# Side chains at the interface of a nanobody and an ester cyclase

The surface in question belongs to an ester cyclase from an unclassified Acidobacteriota bacterium. It is a mostly hydrophobic patch, formed by a short stretch of helix, two loops and the tail of the chain. The binder is a nanobody. All structures and outcomes here are computed, with none measured in the lab.

Target sequence: MTSAEIRAFCERFAKAWERSDVAALSACYAEDCEVVSPIFHTLRGRAEVETSFRDLFQAFSDYSIRVNDMIIDSDGGGRAALVWMAQSTHRGPIFGMPASGRRIESQVAFIMTLKDGRIASERRIYDFTGRLIQMGVLKAKTA

Starting nanobody: DVQLVESGGGLVQPGGSLRLSCAASESISRFRFMAWYRQGPGEQRELVAVIVDDGSSNYADSVKGRFTISRDNAKNMVYLLMSNLRPEDTAVYYCNRISGRPWGQGTQVTVSS

Structure prediction before any mutation:
Amino acid sequence: MTSAEIRAFCERFAKAWERSDVAALSACYAEDCEVVSPIFHTLRGRAEVETSFRDLFQAFSDYSIRVNDMIIDSDGGGRAALVWMAQSTHRGPIFGMPASGRRIESQVAFIMTLKDGRIASERRIYDFTGRLIQMGVLKAKTA
Amino acid sequence: DVQLVESGGGLVQPGGSLRLSCAASESISRFRFMAWYRQGPGEQRELVAVIVDDGSSNYADSVKGRFTISRDNAKNMVYLLMSNLRPEDTAVYYCNRISGRPWGQGTQVTVSS
């Protein structure tokens, strides 16, 4: 993919996240993709990724983002790093964590390898401890 | 993929105590967050307790003061000490990394007179 094509993909990907559009997001992934994230651990294949998006957006229905950075490497067969600030309200249960009603804010980095115009592999990086504290699952250390 | 085996459940009278154990197939020192969950009849699985690798812990309001989560990294074990048990604590109890998959078979706790 060219740098322009990778940038256009990343823009579509970010818009699909902002709209909580599970079908559009699922279509961004290869059938045999692998995704690693703090909240979902390892997801294998498009079907697991699609389920994870349904679970996520059921819990965080007002998800919004502000893209902070986009780094593109077309020489390596199509790689991208996409960094954004994410904001949402925890309005539904997820993985046994009941809705807290709290506002969640975190910076997220996505490291993606593209193949045939789709995500073949993706690693998500964010402060999961911070999210758990914001959700009330953990308490911040005082000492 | 970590395998987790829960044990220590049983039948106990109200006010009684049980100690649940969770044996991991890999070193749990690699996992910052370990948790106990439970699922009652016809209910969704809910988070009961979480323990962090620094020893700090947090509990659902329904079990605060009665349950204690602990971990022994050297033995690859996570524990849930349950005291002053109530009929409402009746459930299948599961151990996992927080937000982890897959789930084990769990261990049944039944509190009845």

Numbering runs sequentially along each chain, without an antibody scheme. Each round makes replacements in the template, the best design so far, and is compared with it. The starting nanobody has no reliably predicted position on the target, so its contacts are unknown.

Round 1. What does F33T do in the nanobody's first binding loop, CDR1? It trades an aromatic ring for a small polar side chain. Prediction: the modelled interaction is essentially unchanged, and the template stays. The placement remains too uncertain to assign contacts.

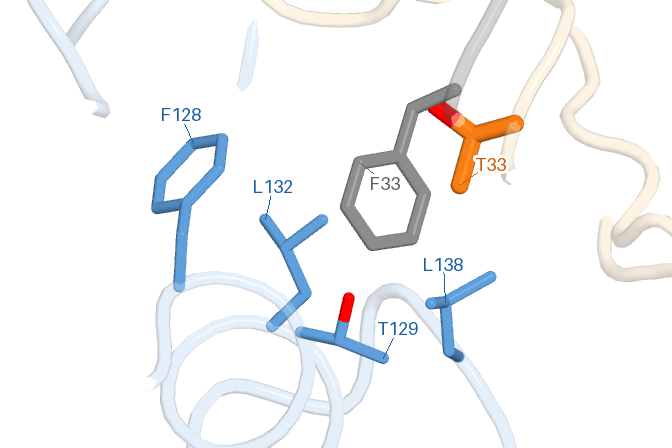
F33T near target F128, T129, L132 and L138, with the old side chain in gray, the new one in orange and target residues in blue. These views use one predicted model apiece and draw its polar contacts as dashes; only those that persist from model to model count as bonds in the text.

Round 2. How do D54E in CDR2 and I98V in CDR3 fare together? One lengthens an acidic side chain and the other shortens a hydrophobic one, neither with known partners. Prediction: the modelled interaction gets weaker, and both are dropped. Without a dependable structure, the cause is unclear.

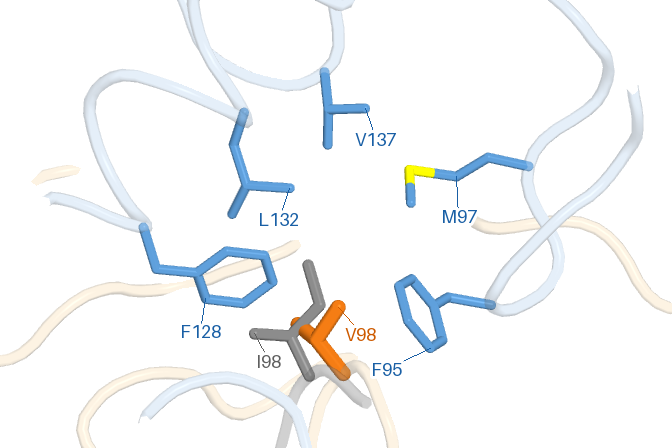
I98V with target F95, M97, F128, L132 and V137.

Round 3. What follows from R101A in CDR3? A long, positively charged side chain with no established contacts becomes a methyl group. Prediction: this destabilizes the complex and is set aside. Neither version settles into a convincing position, so no lost contact can be blamed.

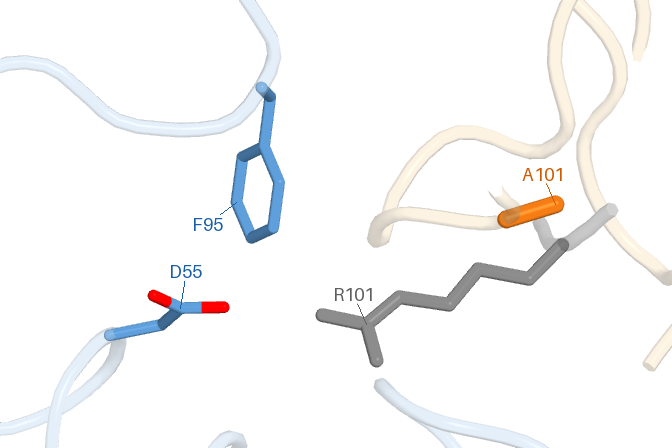
R101A with target D55 and F95.

Round 4. What about V50L with N58V? Both add hydrophobic character to CDR2, whose partners are still undefined. Prediction: the modelled interaction stays about level, and the template is retained. The nanobody's placement is still unresolved.

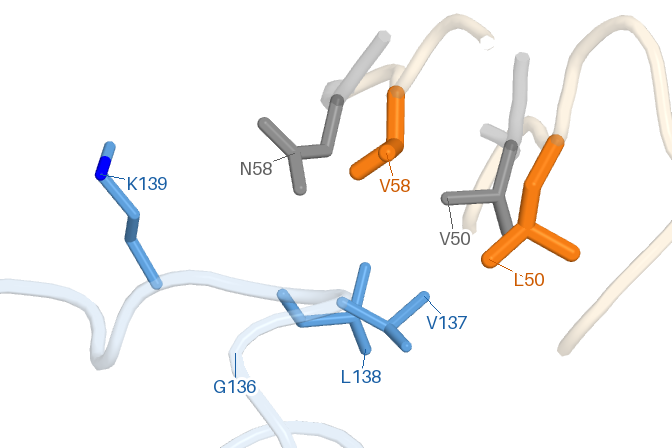
N58V and V50L with target G136, V137, L138 and K139.

Round 5. What happens with S99A in CDR3? It removes the hydroxyl from a serine that has no assignable contacts. Prediction: the replacement stabilizes the complex and enters the template. The nanobody now takes a credible position, with A99 against target I39 and F95. A methyl probably suits these nonpolar neighbours better than a hydroxyl, which is costly to bury without a partner.

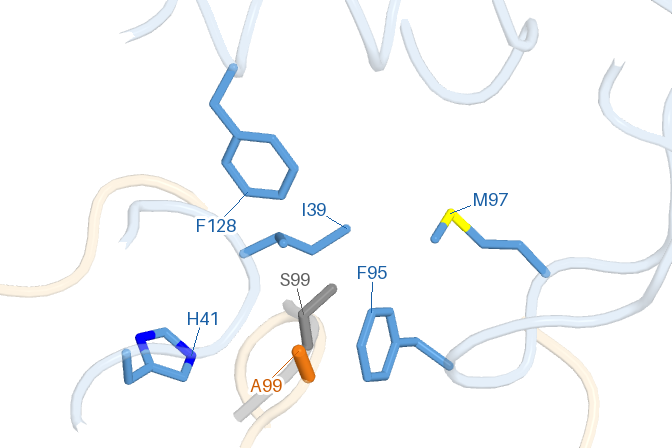
S99A with target I39, H41, F95, M97 and F128.

Round 6. How does the complex respond to F33Y and N58G? Binder F33 rests on target F128, T129, L132 and L138. Binder N58 hydrogen-bonds to the backbone of target G136 and V137 and lies against V137, L138 and K139. Prediction: the modelled interaction gets much stronger, and both are carried forward. Y33 leaves target L138 but keeps the three helix contacts, adding hydrogen bonds to the backbone and side chain of T129. G58 only grazes target V137 and L138. Binder F31, I98 and A99 gain contacts with target H41, F95 and F40 respectively, while I98 loses a backbone hydrogen bond to H41. The tyrosine's bonds are a plausible benefit, but this round cannot divide the credit.

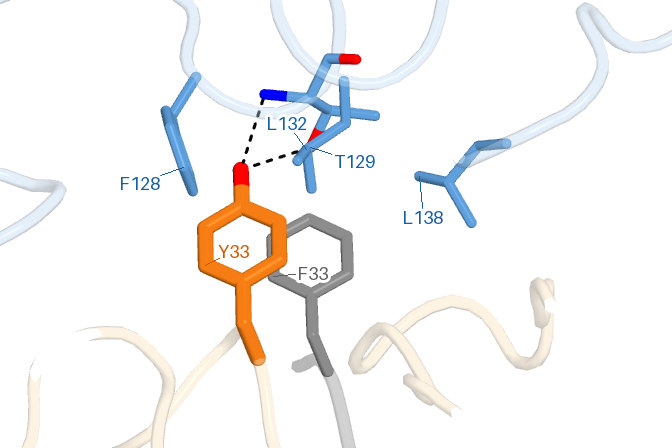
F33Y with target F128, T129, L132 and L138.

Round 7. What does A99W do? The binder's alanine sits against target I39, F40 and F95, and tryptophan is far larger. Prediction: the complex is strongly destabilized, so alanine stays. W99 keeps all three partners and adds target F128, so the contacts alone do not explain the loss. The space may be too tight for a double ring.

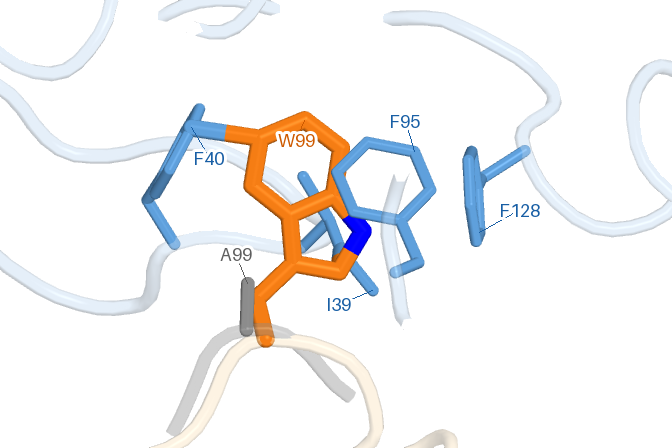
A99W with target I39, F40, F95 and F128.

Round 8. What comes of pairing G58H with R97L? Binder G58 skims target V137 and L138, while R97 in CDR3 hydrogen-bonds to the backbone of target F40 and leans on H41. Prediction: the modelled interaction gets much weaker, and neither is kept. H58 meets target L138, and L97 retains H41 without the bond to F40. The nanobody shifts, and its V52 loses target L138. Added bulk at 58 or the missing bond at 97 could be responsible.

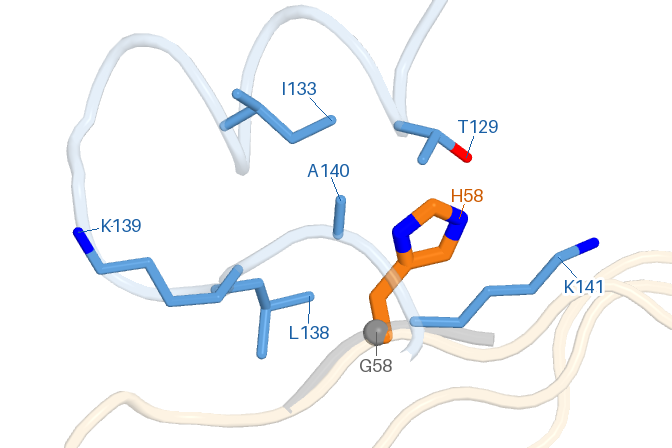
G58H with target T129, I133 and L138 to K141, the old binder laid onto the new pose.

Round 9. How does S56L play out in CDR2? The binder's serine makes only glancing contact with target K141. Prediction: leucine stabilizes the complex and joins the template. L56 lies against target L138 and K141. It probably covers nonpolar surface that serine cannot reach, including the hydrocarbon part of the lysine.

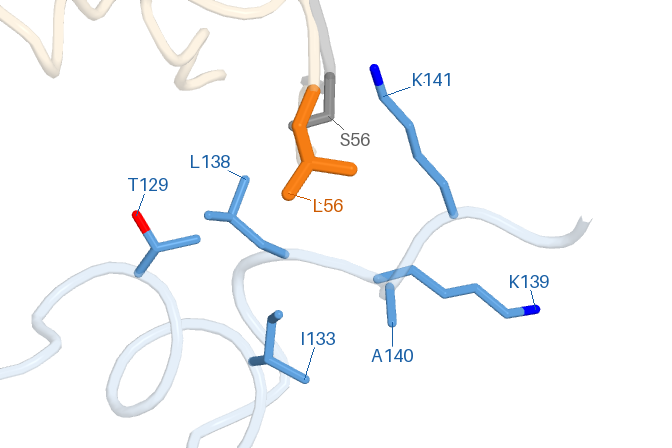
S56L with target T129, I133 and L138 to K141.

Round 10. What do R97P and A99N do to CDR3? In this template, binder R97 rests on target H41, and A99 on I39, F40 and F95. Prediction: the pair destabilizes the complex and is discarded. P97 stays against target H41, and the backbones of P97 and I98 both hydrogen-bond to that histidine. N99 bonds to the backbone of target I39 and keeps F40 and F95, while binder L56 loses target K141. The new bonds may not repay burying an amide among hydrophobic residues, though the proline could also be at fault.

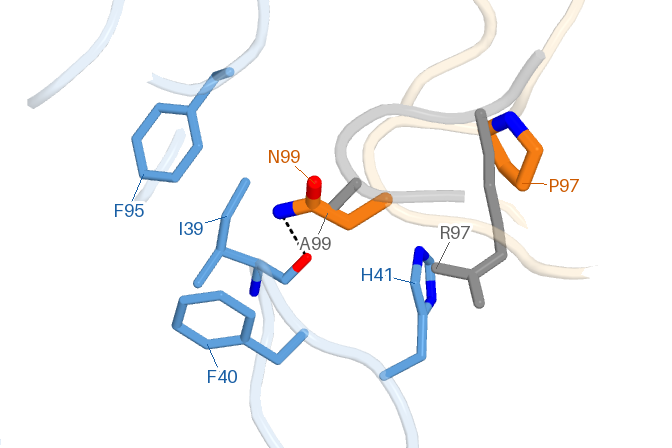
A99N and R97P with target I39, F40, H41 and F95.

Round 11. And R97P alongside I98L? Binder R97 contacts target H41, and I98 sits against F95 and F128. Prediction: the modelled interaction gets weaker, leaving the template as it is. P97 hardly reaches target H41, and L98 keeps F128 but trades F95 for L132. Looser contact with the target's loops may be the cost. Proline has appeared in two losing pairs, but has not been tested alone.

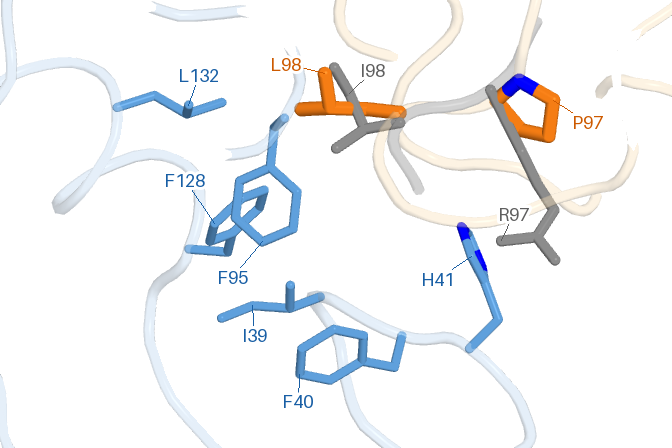
I98L and R97P with target I39, F40, H41, F95, F128 and L132.

Round 12. What does the reversal Y33F do? Binder Y33 lies on target F128, T129 and L132 and hydrogen-bonds to T129. Prediction: removing the hydroxyl destabilizes the complex, so tyrosine stays. F33 keeps the same three neighbours but loses the hydrogen bonds. Binder F31 and A99 lose target H41 and F40 respectively, while I98 regains its backbone bond to H41. This single replacement isolates the hydroxyl, which probably helps by anchoring the ring to the helix.

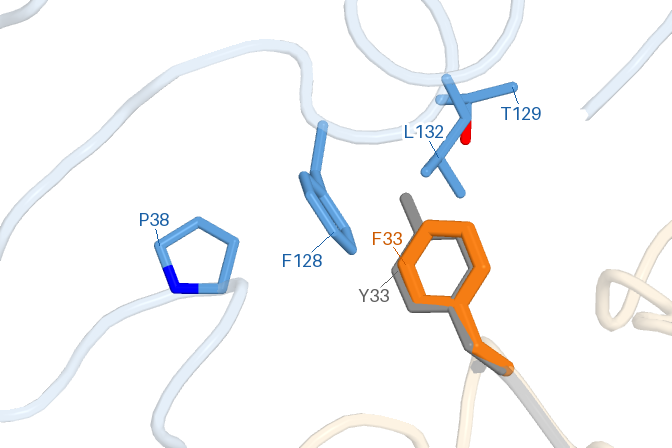
Y33F with target P38, F128, T129 and L132.

Round 13. What is the effect of V52G in CDR2? It removes a binder side chain that touches target L138. Prediction: the modelled interaction gets far weaker, and valine is retained. G52 has no lasting contact. Binder L56 loses target L138, L47 in the framework stops packing against target G96, and Y33 picks up L138 but loses its bond to the T129 backbone. The valine seems to support the surrounding interface, though glycine's flexibility may also matter.

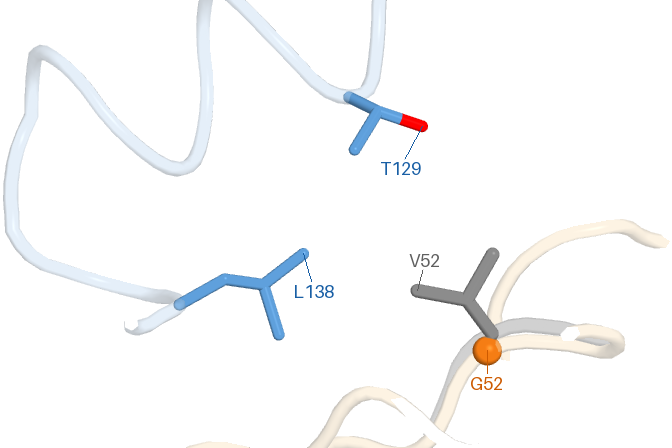
V52G with target T129 and L138.

Round 14. How do Y33R and L56W fare? Binder Y33 packs and hydrogen-bonds against the target helix, and L56 covers target L138 and K141. Prediction: together they sharply destabilize the complex and are rejected. The nanobody no longer has a reliable position. A charge beside the hydrophobic helix face or excess bulk at 56 could contribute, but the two cannot be separated.

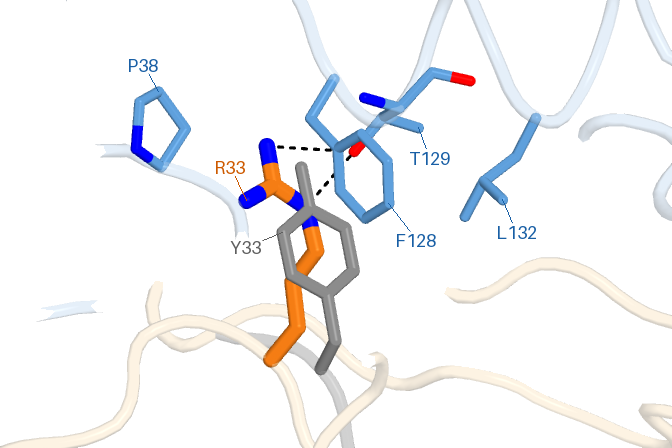
Y33R with target P38, F128, T129 and L132.

Round 15. What about L56F alone? It puts a flat ring where the binder's leucine meets target L138 and K141. Prediction: the modelled interaction gets weaker, and leucine stays. F56 touches target L138, K139, A140 and K141, so lost partners are not the explanation. A branched side chain may simply fit this tail better than a rigid ring.

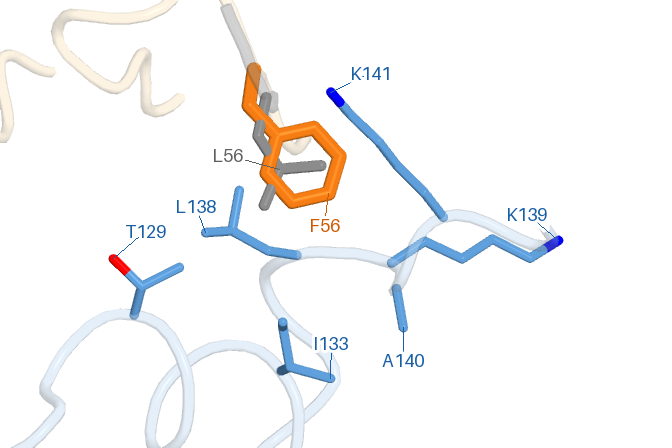
L56F with target T129, I133 and L138 to K141.

Round 16. What do R30L and Y33I do in CDR1? Binder R30 just brushes target H41, while Y33 contacts F128, T129 and L132. Prediction: the pair destabilizes the complex and is not adopted. L30 has no consistent partner, and I33 keeps only target F128. Binder F31, L47 and A99 lose packing against target H41, G96 and F40 respectively. Binder R97 and I98 gain hydrogen bonds to target H41, and I98 reaches L132. Losing tyrosine's grip on the helix is a likely cause, consistent with Y33F, although R30L may contribute.

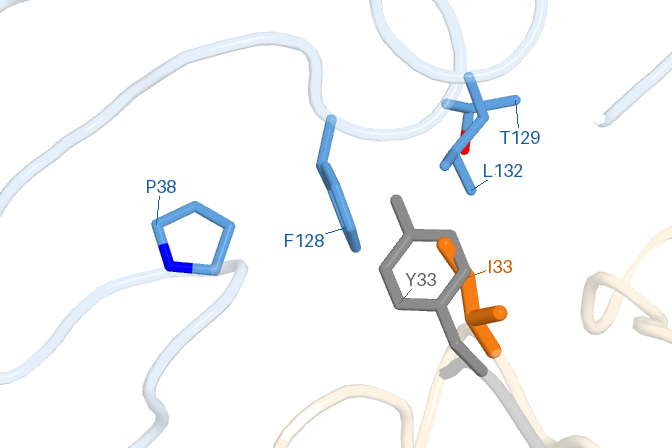
Y33I with target P38, F128, T129 and L132.

The best design overall is the template from round 9, carrying F33Y, S56L, N58G and S99A. Its modelled interaction is much stronger than that of the starting nanobody, and its interface is predicted with moderate confidence.

Final nanobody: DVQLVESGGGLVQPGGSLRLSCAASESISRFRYMAWYRQGPGEQRELVAVIVDDGLSGYADSVKGRFTISRDNAKNMVYLLMSNLRPEDTAVYYCNRIAGRPWGQGTQVTVSS

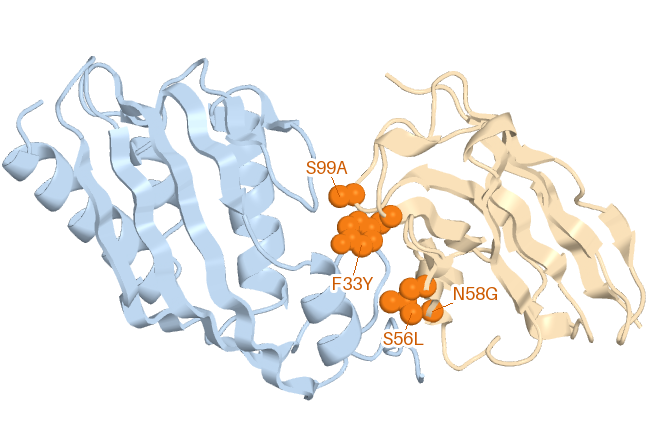
The final complex, with the target in pale blue, the binder in pale orange and side chains that differ from the start as orange spheres.

So what does this target want? At its helix, the predictions favor tyrosine at binder position 33, with the ring on target F128 and L132 and the hydroxyl bonded to T129. Around target L138, they favor aliphatic side chains: valine at binder 52 and leucine at 56, with V50 alongside. Against target I39, F40 and F95, they favor a small, nonpolar alanine at binder 99.

Other positions are less directly tested. Binder I98 bridges target F95 and F128, F31 and R97 flank target H41, L47 meets target G96 and M97, and the D54 backbone bonds to target K141. Glycine at binder 58 belongs to the best design, but its own contribution is unknown.

The predictions argue against removing the binder's hydroxyl at 33, emptying position 52, or placing tryptophan at 99 or phenylalanine at 56. On this surface, they favor a side chain that fits over one that merely touches more residues.